# Single-residue replacements in a minibinder against ribonuclease H

The starting design was a helical minibinder of 64 residues, modelled against ribonuclease H from Paracoccaceae. All structures and binding effects described here were computed, and none was measured in a laboratory.

Target sequence: MNKAMTAALPPVPTCIVIYTGSSCQTQSEVGGHAAILCRYIDGELAKRMDRTGGDAQTTNNRMDMVAVIEGLKQIKLDEALPIFIVCGAQIIVRGMTEWLPGWIAKGWCNGKGEKIGNVDLWQEIIELCNGLNVTFLHASGHSGGPLQEEAHRLAVKARGQRKTRNVKFIKGEPA

Starting design: MTKEEREALLINAKHVLKNSINQSYIEKYENMSDEELVELGRILFPRTSMEELIRRAKYIESRQ

This is the structural model for those sequences.
């Protein structure tokens, strides 16, 4: 399918949608991530940008979160359009919409007092969303439509790229 | 901490959590001591300076 022809209808006519995908080979721990950013104006796809990368040693959960991070990094701080992030991993959506206040109140621990994983990436997502109008949506596999499926394929292709994601925060840089 | 610094922490925290917090968490944050708010900022924004949080707070308010 043509990339321009496979754009799903956006949640609202004028917005940015970021479709995210990940892949991680369990045995080798080699992973890839992808973000497809689509700017819609009056229901029409006006611009598309793809970001991909690999990681030599990672997990599926980390690659899902890195896909979100790499997508958000392309959005400037003063972006006025609503942004919808489509995640294949429900844990990201539930974390951002349901669990976060409790984790923060307990210093990044769950209700059992156990330290949650990937705190570094949760903090980076929070800091990148600061100042933006972001909504997280869950869509897995076939229910995510062509662009969600394409994000997964890009992530599979990106496995083994040598670029290692640094978890250093970028949004706090001096202006 | 200054009044400006306290307000910046509150504005940023409420903004990034707007889709997940309820009224009881909002009241909790607003009633925190200065020391508790500093810790909240460290938990949420470990890499963001206070100067940047103030700048972001002004931006967030300008959009309301």
């Amino acid at each position: 399918m043509n990339k321009a022809m496979t754009a799903a209808l956006p949640p609202v006519p004028t917005c940015i949608v970021i479709y995210t995908g990940s892949s991680c080979q369990t045995q080798s721990e080699v992973g890839g991530h992808a973000a497809i950013l689509c700017r819609y104006i009056d229901g029409e796809l006006a611009k598309r940008m793809d970001r991909t990368g690999g990681d030599a040693q990672t997990t599926n959960n980390r690659m899902d979160m890195v896909a979100v991070i790499e997508g958000l990094k392309q959005i400037k701080l003063d972006e006025a359009l609503p942004i919808f992030i489509v995640c294949g991993a429900q844990i990201i959506v539930r974390g951002m919409t349901e669990w976060l206040p409790g984790w923060i109140a307990k210093g990044w621990c769950n209700g059992k007092g156990e330290k949650i994983g990937n705190v570094d990436l949760w903090q980076e997502i929070i800091e990148l969303c600061n100042g933006l109008n972001v909504t997280f949506l869950h869509a897995s596999g076939h229910s995510g439509g062509p662009l969600q499926e394409e994000a997964h394929r890009l992530a599979v292709k990106a496995r083994g790229q040598r670029k290692t994601r640094n978890v250093k925060f970028i949004k706090g840089e001096p202006a | 901490m200054t009044k400006e610094e306290r307000e910046a922490l509150l504005i940023n925290a409420k903004h990034v959590l707007k889709n997940s917090i309820n009224q009881s968490y909002i009241e909790k944050y607003e009633n925190m001591s200065d020391e508790e708010l500093v810790e909240l900022g460290r938990i949420l924004f470990p890499r963001t300076s206070m100067e940047e949080l103030i700048r972001r707070a002004k931006y967030i308010e300008s959009r309301q």

The binder lay across a largely helical face of the target. Val16 and Leu17 in its helix 1, with Ile43 and Leu44 in helix 3, covered a nonpolar patch formed by the target's Leu100, Ile104, Trp108 and Ile126. Binder residues His15, Lys18 and Asn19 hydrogen-bonded to the target backbone between Gly131 and Val134, while Ser20, Ile21 and Tyr25 gathered around the target's Pro101. The loop after helix 3 faced the target's Gln123 and Glu127, and helix 4 reached its Asp78 and Ala80.

Each mutant carried one binder replacement and was compared with the parent, meaning the best design up to that point.

## 1. Arg47→Ile

Arg47→Ile weakened predicted binding. From the loop after helix 3, the arginine had formed a salt bridge with the target's Glu127 and hydrogen-bonded to the Asp120 backbone, while its own backbone also bonded to Glu127. The mutant could not be placed reliably on the target. Isoleucine has no charge to offer an acidic partner, which may explain the loss.

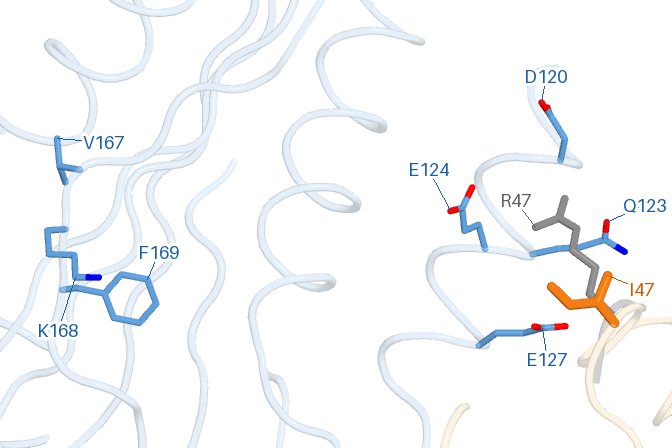
Arg47→Ile near Asp120, Gln123 and Glu127, with the old side chain in gray, the new one in orange and target residues in blue. These views use one predicted model apiece and draw its polar contacts as dashes; a bond that most other predictions lack is treated as absent in the text.

## 2. Arg47→Phe

With Arg47→Phe, the modelled interface deteriorated. Phenylalanine kept the backbone hydrogen bond to the target's Glu127 and lay against that residue, but the salt bridge and the Asp120 bond disappeared. Small contact changes elsewhere did not make up the difference. Nonpolar contact with the glutamate appeared to be a poor substitute for pairing it with arginine.

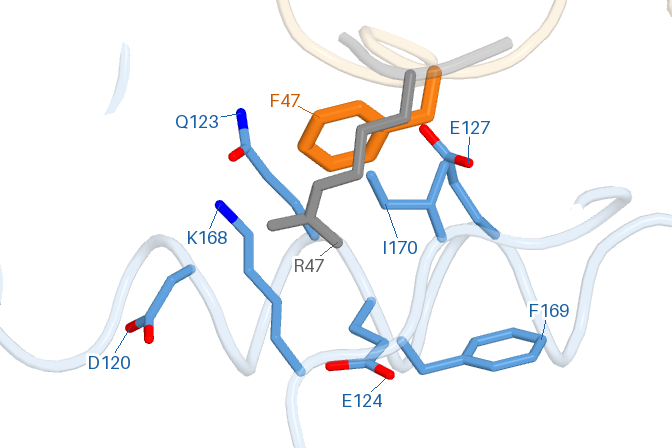
Arg47→Phe beside target residues Asp120, Gln123, Glu124 and Glu127.

## 3. Lys28→Ile

Lys28→Ile left predicted binding essentially unchanged, and the parent was retained. The lysine in helix 2 had only grazed the target's Ala105, and isoleucine made no consistent contact, as befits a peripheral position. The binder's Lys18 gained a hydrogen bond to Asn133, while Arg47 lost its bond to Asp120.

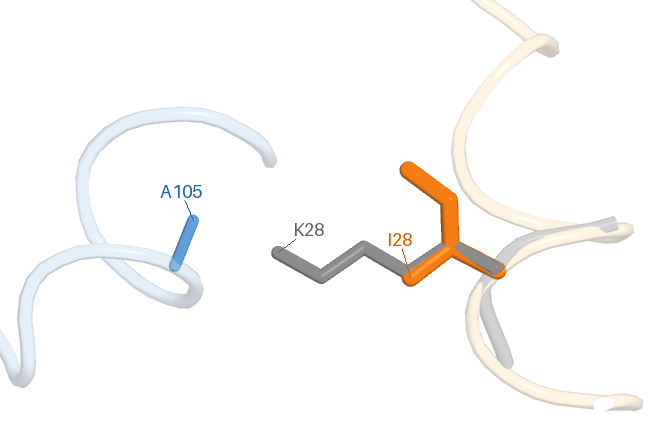
Lys28→Ile and the target's Ala105.

## 4. Leu44→Arg

Predicted binding was much weaker after Leu44→Arg. The leucine in helix 3 had rested on the target's Ile104 and Ile126, and the mutant gave no trustworthy binding arrangement. Burying a charged group among hydrocarbon side chains costs it its hydration, a likely reason for so large a loss.

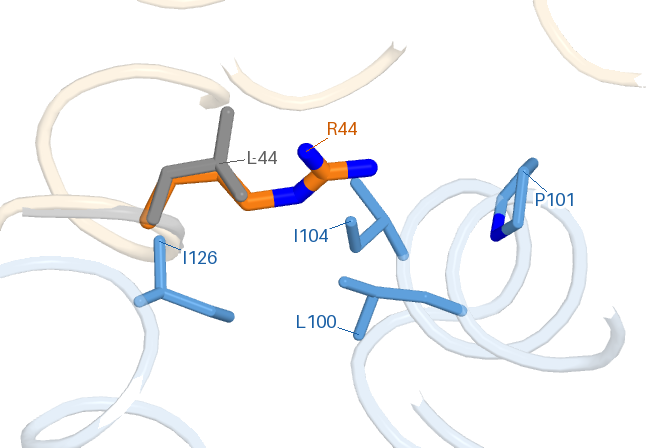
Leu44→Arg superimposed on the parent's pose, with target residues Leu100, Pro101, Ile104 and Ile126.

## 5. Leu40→Phe

The Leu40→Phe mutant had weaker predicted binding. In helix 3, phenylalanine made fuller contact with the target's Ile104, which leucine had scarcely reached. However, the binder lost the hydrogen bonds from Arg47 to Asp120 and from Thr48 to Glu127. The larger ring may have gained its local contact at the cost of shifting the following loop.

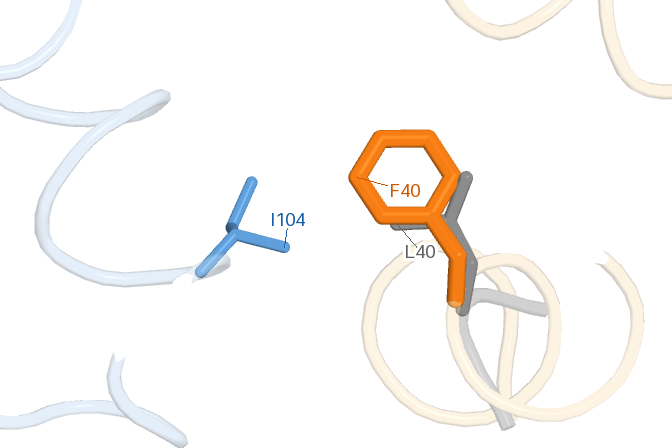
Leu40→Phe next to the target's Ile104.

## 6. Lys18→Ile

Lys18→Ile made the modelled interface deteriorate sharply. The lysine, in the loop after helix 1, had hydrogen-bonded to the backbone of the target's Leu132, and the mutant's position on the target was uncertain. An isoleucine side chain cannot donate such a bond, and its branching may also have suited the loop poorly.

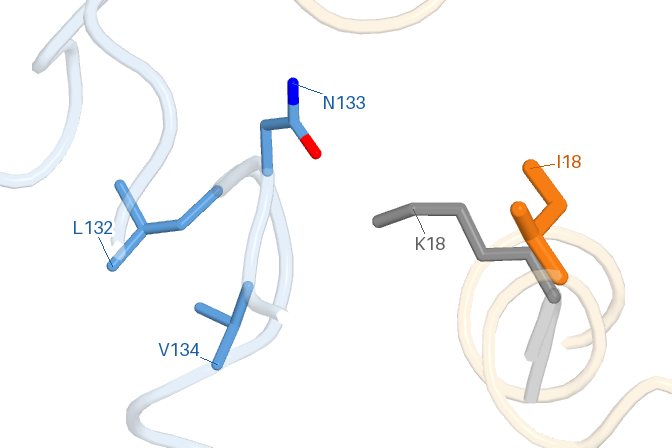
Lys18→Ile alongside target residues Leu132, Asn133 and Val134.

## 7. Arg56→Tyr

Arg56→Tyr strengthened predicted binding, and this mutant became the parent. The arginine in helix 4 had hydrogen-bonded to the backbone of the target's Glu127, whereas tyrosine settled against Leu77 and Asn130. The binder's Thr48 also gained a backbone hydrogen bond to Glu127. A broad, fairly rigid ring probably fitted this partly nonpolar surface better than a flexible, charged chain.

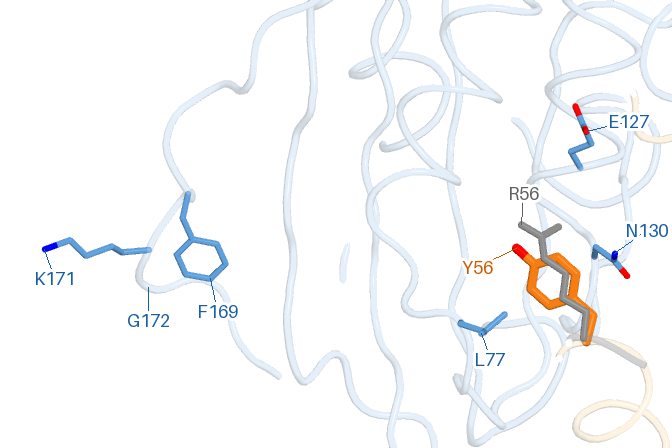
Arg56→Tyr among target residues Leu77, Glu127 and Asn130.

## 8. Ser20→Glu

A large drop in predicted binding followed Ser20→Glu. The small loop serine had sat against the target's Thr97 and Pro101, and no dependable placement emerged for the mutant. Glutamate may have been too long for the space, or its charge may have been repelled by the target's nearby Glu98.

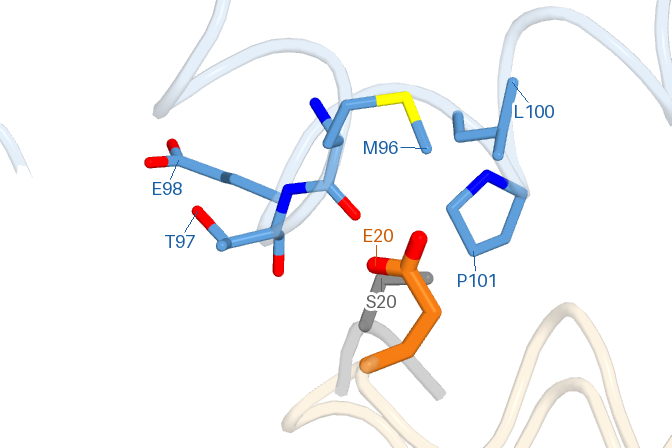
Ser20→Glu near target residues Thr97, Glu98 and Pro101.

## 9. His15→Arg

The modelled interface deteriorated severely with His15→Arg. From helix 1, histidine had lain against the target's Asn130 and Gly131 and hydrogen-bonded to the backbone of Gly131 and Leu132. The mutant could not be docked with confidence. Arginine also donates hydrogen bonds, so the compact shape and spacing of the histidine ring probably mattered.

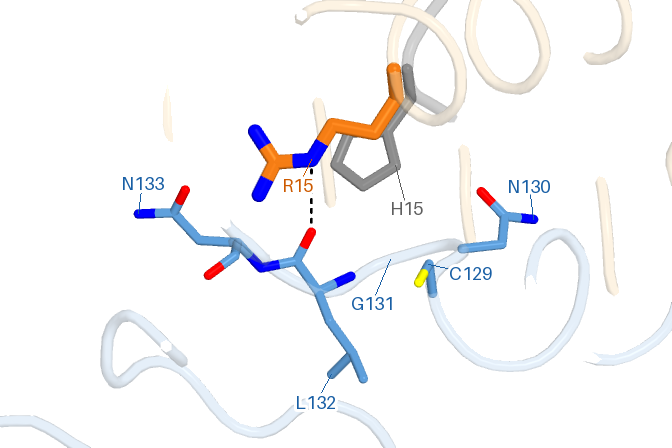
His15→Arg beside the target segment from Cys129 to Asn133.

## 10. Tyr25→Ser

Tyr25→Ser greatly weakened predicted binding. The tyrosine in helix 2 had covered the target's Pro101, and with serine the arrangement of the complex became unreliable. Aromatic rings pair well with proline, and serine presumably left that surface uncovered, although the ring may also have supported the binder's own fold.

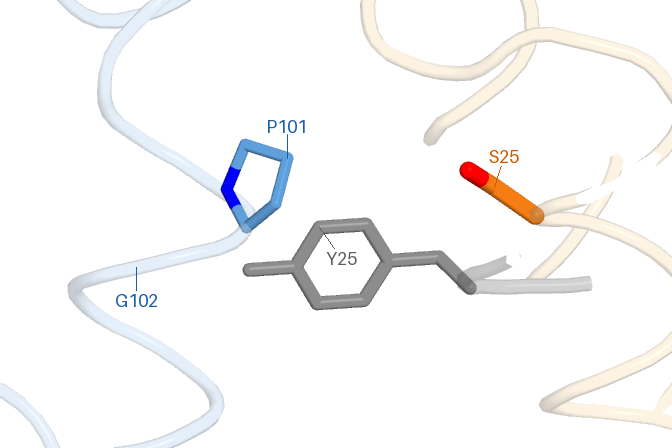
Tyr25→Ser with the target's Pro101 and Gly102.

## 11. Tyr59→Ile

The modelled interface improved with Tyr59→Ile, which was carried forward. The tyrosine in helix 4 had contacted the target's Asp78 and Gly131 and hydrogen-bonded to the Asp78 backbone, while isoleucine merely brushed Gly131.

Elsewhere, the binder's Leu17 reached Pro101, and Lys18 and Ser20 bonded to the backbone of Val134 and Thr97, respectively. Asn12 lost its bond to Asn130, and His15 lost its Asn130 contact and Gly131 bond. The smaller side chain may have let the binder resettle, but these mixed changes did not clearly explain the gain.

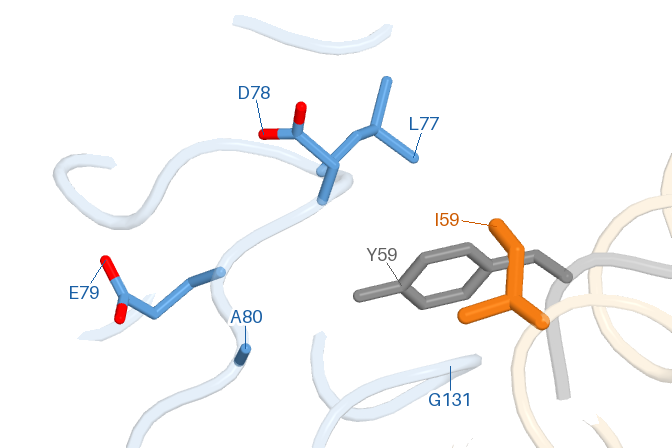
Tyr59→Ile near target residues Leu77, Asp78, Ala80 and Gly131.

## 12. Arg47→Lys

Predicted binding became far weaker with Arg47→Lys. In this parent, arginine held the target's Glu127 through a salt bridge and a backbone hydrogen bond. Lysine made only glancing contact, and the binder's Pro46 also lost its contact with Glu127. Together with the isoleucine and phenylalanine mutants, this suggested that the site favored arginine's reach and flat guanidinium group, and that positive charge alone was insufficient.

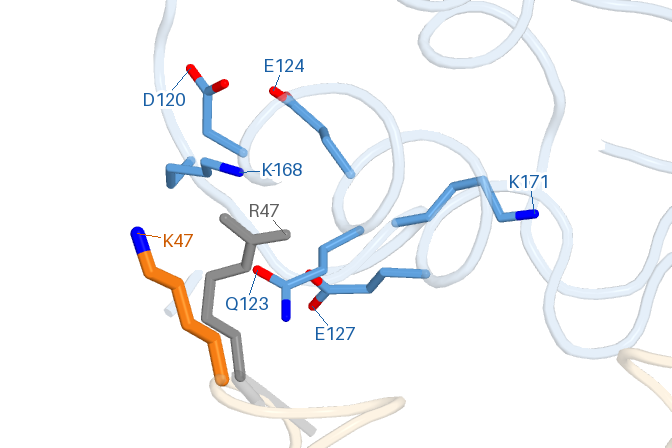
Arg47→Lys with target residues Asp120, Glu124 and Glu127.

## 13. Leu44→Tyr

Leu44→Tyr gave weaker predicted binding. Tyrosine still contacted the target's Ile104 and Ile126, as leucine had, but the binder's Val16 came away from Ile126 and Leu17 from Leu100. The bulkier side chain probably propped helix 1 off the nonpolar patch.

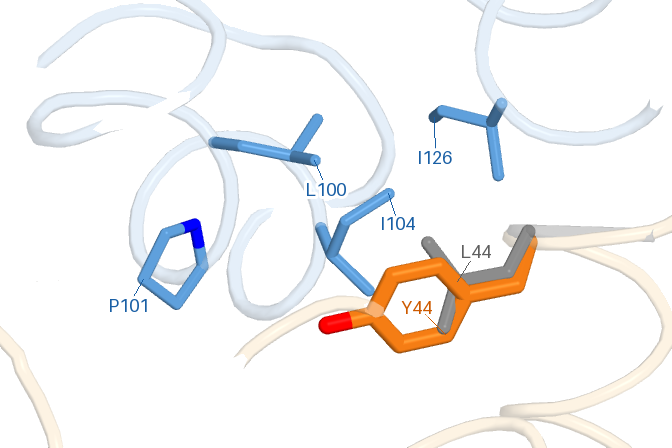
Leu44→Tyr against target residues Leu100, Ile104 and Ile126.

## 14. Asn12→Ser

Predicted binding was stronger with Asn12→Ser, and the mutant became the new parent. The asparagine in helix 1 had by now only marginal contact with the target's Asn130, whereas serine hydrogen-bonded to it. The binder's His15 regained its contacts with Asn130 and Gly131, including the Gly131 backbone bond.

In exchange, Leu17 left Pro101, Lys18 lost its bond to Val134, and Phe45 left Asn130. The shorter polar side chain may have let helix 1 sit more closely against this edge of the site.

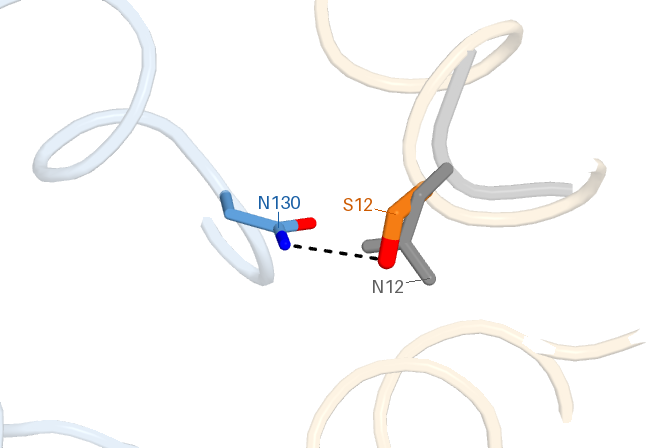
Asn12→Ser facing the target's Asn130.

## 15. His15→Thr

His15→Thr caused the modelled interface to deteriorate. Threonine only skimmed the target's Gly131 and Leu132 and made none of histidine's backbone hydrogen bonds, probably because it was too short. The binder's Lys18 gained bonds to Asn133 and Val134, but Ser20 and Asn22 lost contact with Pro101, and Asn22 lost its bond to the Glu98 backbone.

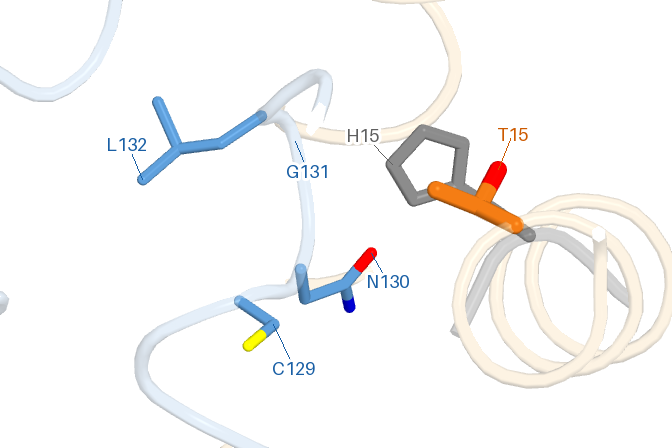
His15→Thr beside target residues Asn130, Gly131 and Leu132.

## 16. Leu44→Ile

Leu44→Ile made no appreciable difference to predicted binding, so leucine stayed. Isoleucine remained against the target's Ile104, although both it and the binder's Phe45 lost contact with Ile126. Set beside the arginine and tyrosine mutants, this suggested that moderate size and aliphatic character mattered more here than exact branching.

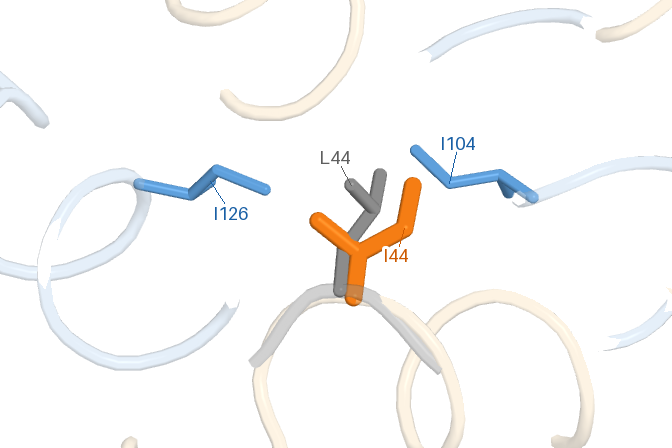
Leu44→Ile with the target's Ile104 and Ile126.

## 17. His15→Val

The His15→Val replacement weakened predicted binding. Valine lightly touched the target's Cys129, Asn130 and Leu132, but its side chain could not supply histidine's hydrogen bonds. The binder's Val16 shifted from Asn130 to Leu100, Leu17 moved from Leu100 and Ile104 to Pro101, and Lys18 bonded to Asn133. Like arginine and threonine, valine apparently could not match the ring's combination of shape and polarity.

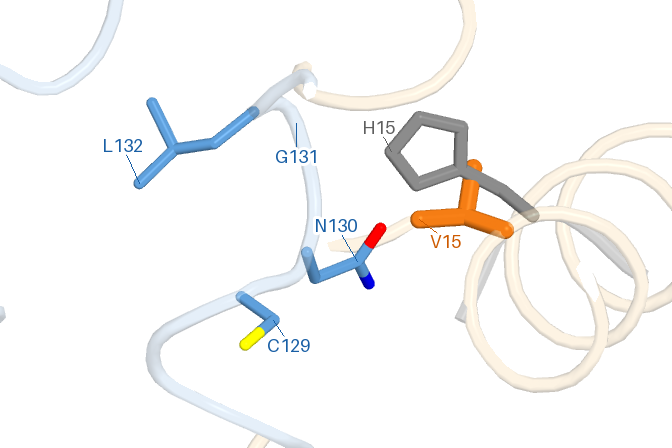
His15→Val near target residues Cys129, Asn130, Gly131 and Leu132.

## Final design and preferences of the target

The best design combined Asn12→Ser/Arg56→Tyr/Tyr59→Ile. Its predicted binding was much stronger than that of the starting design, and its interface was modelled with confidence.

Final design: MTKEEREALLISAKHVLKNSINQSYIEKYENMSDEELVELGRILFPRTSMEELIRYAKIIESRQ

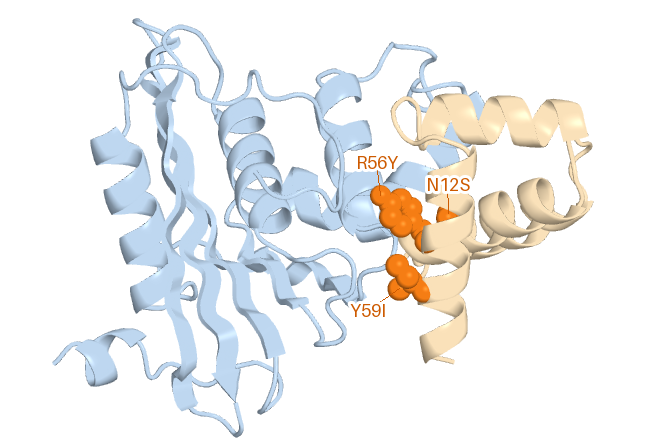
The final complex, with the target in pale blue, the binder in pale orange and the side chains that differ from the start as orange spheres.

At the centre, the predictions favored aliphatic binder residues over the target's Leu100, Ile104, Trp108 and Ile126, supplied by Val16, Leu17, Ile43 and Leu44. Position 44 accepted leucine or isoleucine, while arginine and tyrosine there, and phenylalanine at 40, were disfavored. Around the target's Pro101, the predictions preferred tyrosine to serine at binder position 25 and small serine to glutamate at 20.

At the polar edges, they favored particular side-chain geometries: binder Arg47 for the target's Glu127, His15 for the Gly131 and Leu132 backbone, and Ser12 for Asn130. Lysine was preferred to isoleucine at 18, although it had no steady contact in the final model. In helix 4, they favored Tyr56 and Ile59, both of which finally lay against the target's Leu77, while peripheral position 28 accepted lysine or isoleucine. The changes to avoid, on these predictions, were charge or extra bulk over the nonpolar patch and the loss of His15, Lys18, Ser20, Tyr25 or Arg47.